# Reading the interface of a glycerol dehydrogenase minibinder

Target, a bacterial glycerol dehydrogenase: MDTAVIAEAPTRFLVAGMGDALATWFEARSCGATQSENACGGLGTLTGLNLARLCYDTLLEYGVAALVSCKANAVTPALEHVIEANILLSGLGFESGGIAAAHSIHNGLTALPGTHNYYHGEKVALGVLASLFMSGKSKALIDEVYSFCESVGLPTTLAGLGLTGVSPDELKKVAARACIEGESIHHEGGDITPQMVSHALLAADGEGRRRKGIAG

Starting minibinder, 66 residues: GHHPSSRSYEVKRDDKGRPYVVLTDKDGEEYEFTPEFVRAYRRVLPDASAEALARLMASMADHIMS

The site is a largely helical surface where target A9, P10, F13, L79, I83 and I87 form a nonpolar patch, bordered by polar D20, N73, E80 and E84. The binder covers it with strand 3 and helices 1 and 2. All structures here, and all judgments of whether binding rises, falls or holds, are computed rather than measured.

## The helices and loops

What happens with A40W, in binder helix 1?

Prediction: Binding is reduced, and alanine stays. Binder A40 rests against target L79, whereas the mutant has no reliable pose. The indole ring is probably too large for the space.

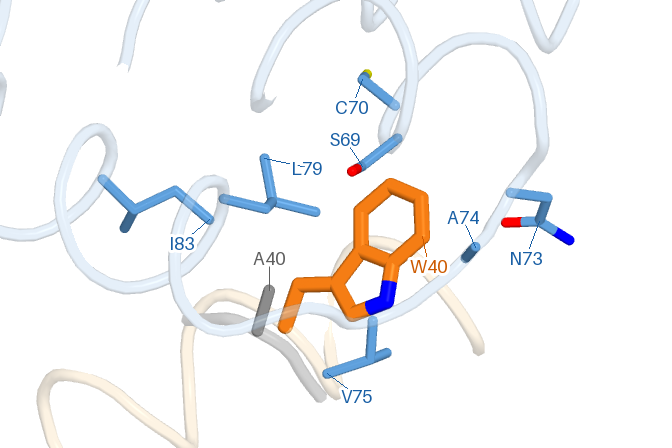
A40W near target V75, L79 and I83, with the old side chain gray, the new one orange and target residues blue. Only one of the repeated predictions is pictured each time, with dashes for its possible hydrogen bonds; the text goes by what most predictions agree on, which may be fewer bonds.

How does the loop edit D47G fare?

Prediction: Computed binding goes up, and this mutant becomes the running best. Neither residue steadily touches the target, so contacts do not explain the gain. Glycine may let the loop turn more easily.

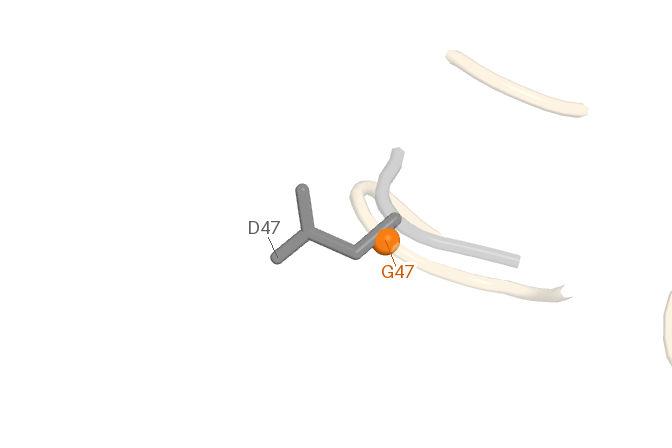
D47G, with no target residue close enough to draw.

What does H63R do in helix 2?

Prediction: Binding is essentially unchanged, so histidine stays. Its hydrogen bond to target D20 becomes a salt bridge, and the arginine also hydrogen-bonds to target H103 and leans on H120. Binder V44 and L45 gain packing too, but extra contacts need not make a better design.

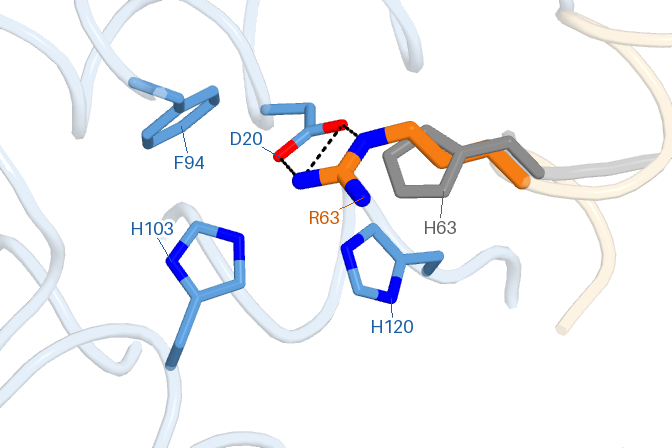
H63R with target D20, H103 and H120.

Back in helix 1, what about A40H?

Prediction: Binding drops sharply, and the edit is discarded. In the running best, alanine fits against target V75 and L79; with histidine, the binder cannot be placed with confidence. Both rings tried here do worse than a methyl group, suggesting a size limit.

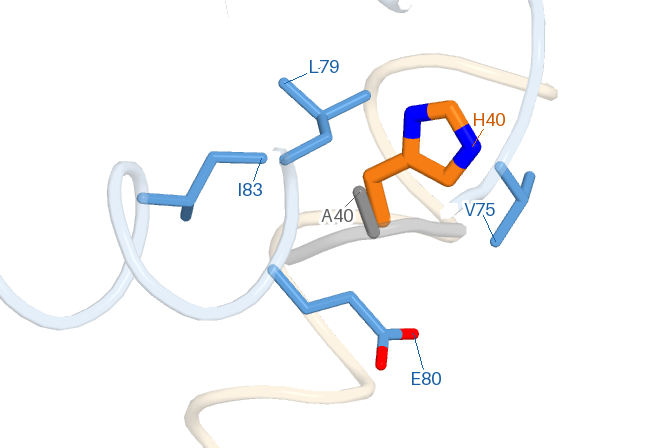
A40H with target V75, L79, E80 and I83.

Suppose S6V, in a loop, is paired with M60Q, in helix 2?

Prediction: Binding is greatly improved, and both edits join D47G in the running best. Binder position 6 has no lasting target contact either way, and glutamine lies against target I87 as methionine does. Binder V44 picks up target E80, while binder I64 loses target A16 and G17. These changes do not readily explain the gain, and neither edit can be credited alone.

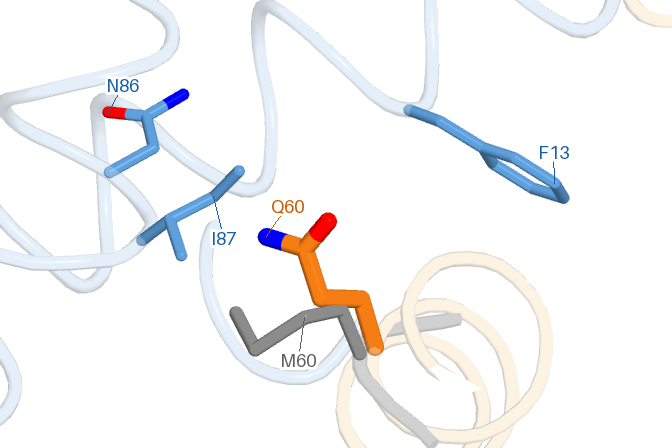
M60Q with target F13, N86 and I87.

## The strands and helix 1

What follows from Y31G and F33W together, in strand 3?

Prediction: Computed binding goes down, and neither edit is kept. Binder Y31 covers target A9 and F13, whereas glycine only grazes target I6. Tryptophan keeps the contacts of binder F33 with target P10 and F13 and adds A9. Losing the tyrosine ring may be the cost, but a more flexible strand or the bulkier tryptophan could also contribute.

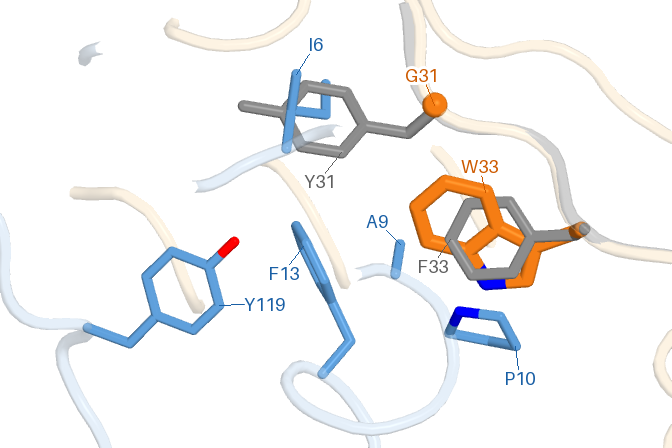
Y31G and F33W with target I6, A9, P10 and F13.

How does a charge reversal in helix 1, R39E, turn out?

Prediction: Binding is improved, and the edit is carried forward. Both side chains touch target V75, which gains a contact with binder R43 and loses one with binder A40. Glutamate forms no salt bridge to the target, but it might help position binder R43, one helical turn away.

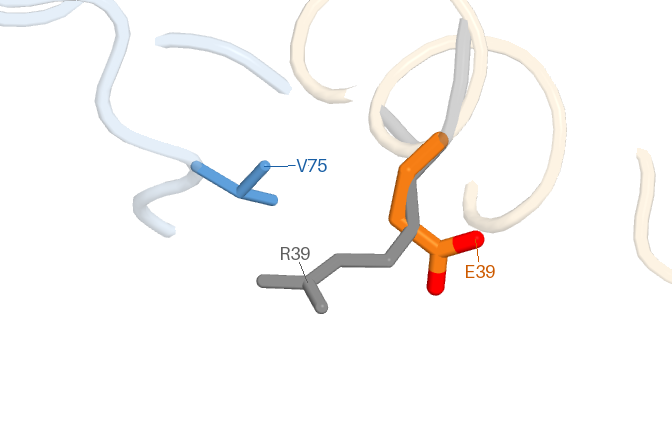
R39E beside target V75.

Does L23I, in strand 2, make a difference?

Prediction: Binding stays about level, and leucine is retained. Neither isomer makes sustained contact with the target, and the fold appears to accept either hydrophobic shape.

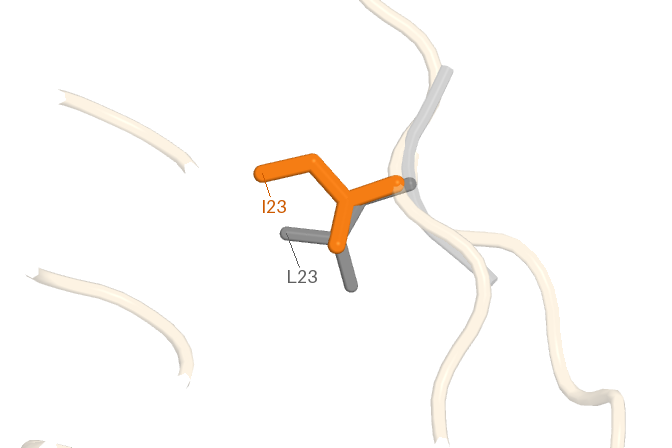
L23I, with no target residue near enough to show.

What is the effect of V44K in helix 1?

Prediction: Binding is strongly reduced, so valine stays. It nestles against target E80, I83 and E84. Lysine gains a salt bridge with target E84 but loses I83, suggesting that a charge pair cannot replace compact nonpolar packing here.

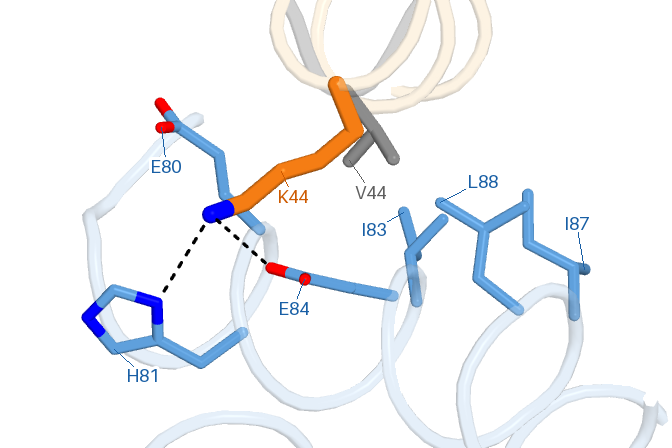
V44K among target E80, I83, E84 and I87.

And F37D, in the same helix?

Prediction: Computed binding falls steeply, and the edit is dropped. The phenylalanine ring sits against target P10 and C70, while the mutant yields no trustworthy pose. Aspartate probably leaves a gap and brings charge to a nonpolar surface.

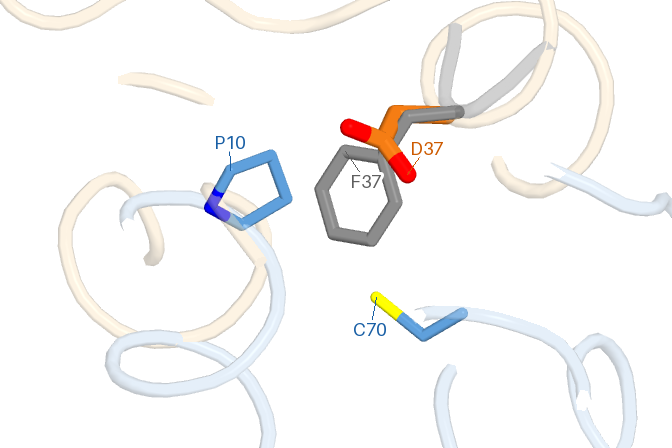
F37D laid onto the earlier design's pose, with target P10 and C70.

## Helix 2 and strand 3

What comes of I64D, near the end of helix 2?

Prediction: Binding is reduced, and isoleucine remains. Binder I64 presses on target F13 and Y119 and shares a backbone hydrogen bond with target H120. Aspartate holds none of these contacts. The pose shifts, bringing binder H3 to target H116 and separating binder T34 from target N73. The hydrophobic side chain seems to anchor this end of the helix.

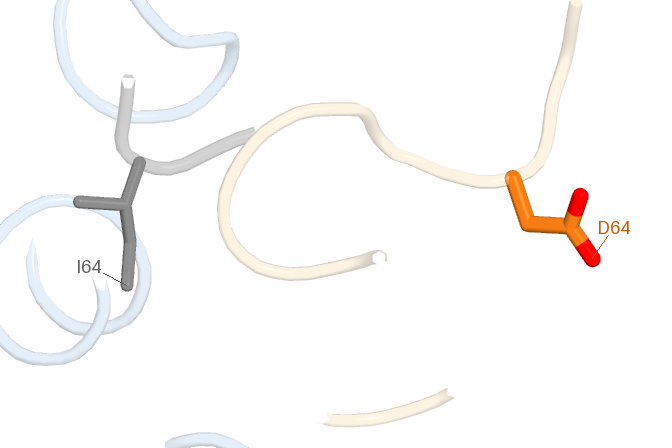
I64D, with the old binder laid onto the new pose and no target residue close enough to draw.

How about E30I, in strand 3?

Prediction: Binding is roughly unchanged, and the edit is not adopted. Glutamate has no stable target contact, while isoleucine gains a hydrogen bond to target A7. That bond joins the two backbones, so it implies no pocket for the new side chain.

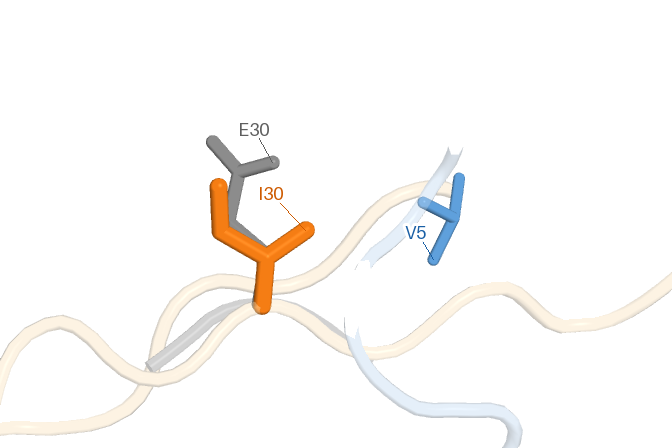
E30I near target V5.

What if F33V, in strand 3, comes with S66N at the binder's C terminus?

Prediction: Computed binding goes down, and both edits are set aside. Valine loses the ring's contacts with target P10 and F13. Binder position 66 only brushes the target, at H120 and K123 before and H106 and H120 after. The missing ring is the likelier cause, though the pairing leaves this open.

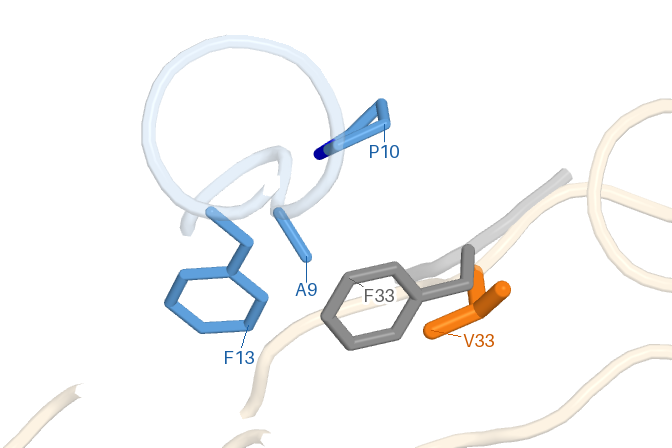
F33V with target A9, P10 and F13.

## The target-facing sides of the helices

What does H63R do in helix 2 now that S6V, R39E and M60Q are present?

Prediction: Binding is again about the same, and histidine is kept. It already hydrogen-bonds to target D20 and touches H120. Arginine offers a salt bridge to target D20 and hydrogen bonds to H103 and H120, perhaps offset by the cost of ordering a long side chain and stripping away its water.

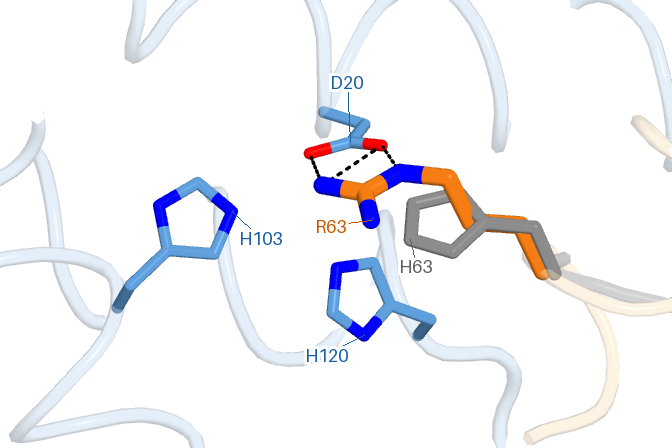
H63R beside target D20, H103 and H120.

Where does L56V, earlier in helix 2, leave the design?

Prediction: Binding holds roughly steady, and leucine stays. Either residue only skims target I87, which may be why shortening matters little. New contacts from binder F37 to target L79 and binder L45 to target L88 bring no clear benefit.

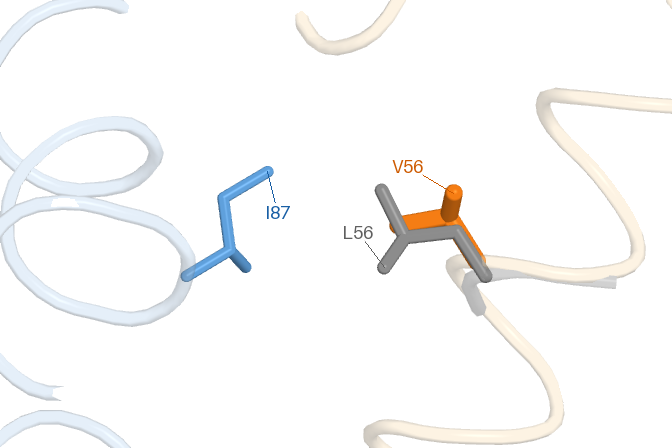
L56V near target I87.

What happens with F37E in helix 1?

Prediction: Binding is greatly reduced, so phenylalanine remains. Glutamate still reaches target P10 but loses C70, and the binder shifts. Both acidic replacements fare poorly, suggesting that extra length cannot stand in for a nonpolar ring.

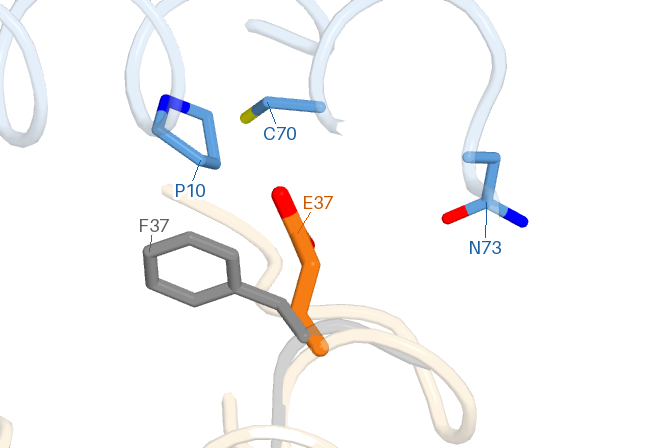
F37E with target P10, C70 and N73.

## The whole interface

The best design carries S6V, R39E, D47G and M60Q. Its predicted binding is greatly improved over the start, and its interface is modelled with confidence.

Final sequence: GHHPSVRSYEVKRDDKGRPYVVLTDKDGEEYEFTPEFVEAYRRVLPGASAEALARLMASQADHIMS

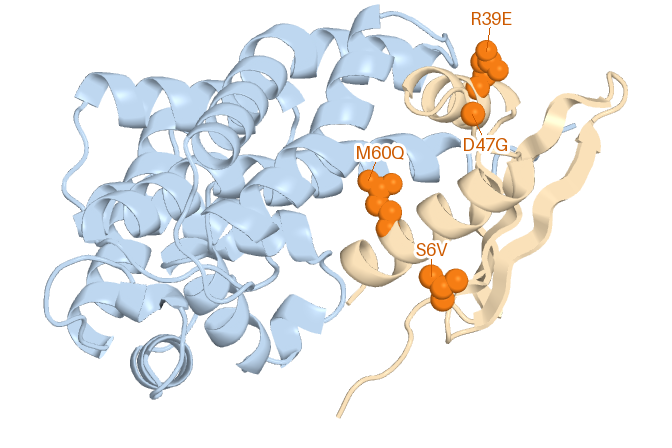
The final complex, with the target pale blue, the binder pale orange and side chains that differ from the start as orange spheres.

The predictions favor a nonpolar binder face with carefully sized side chains: aromatic F37 against target P10 and C70, small A40 against target L79, compact V44 against target I83, and hydrophobic I64 against target F13 and Y119. Rings at binder positions 31 and 33 also appear useful, although that evidence comes from paired edits.

Around this core, the best model keeps polar links from binder T34 and E36 to target N73, binder R43 to target E80, and binder H63 to target D20. In the binder, the predictions also favor glutamate at 39, glycine at 47, and V6 together with Q60. They argue against bulk at 40, acidic residues at 37 or 64, and lysine at 44, even when it offers a salt bridge.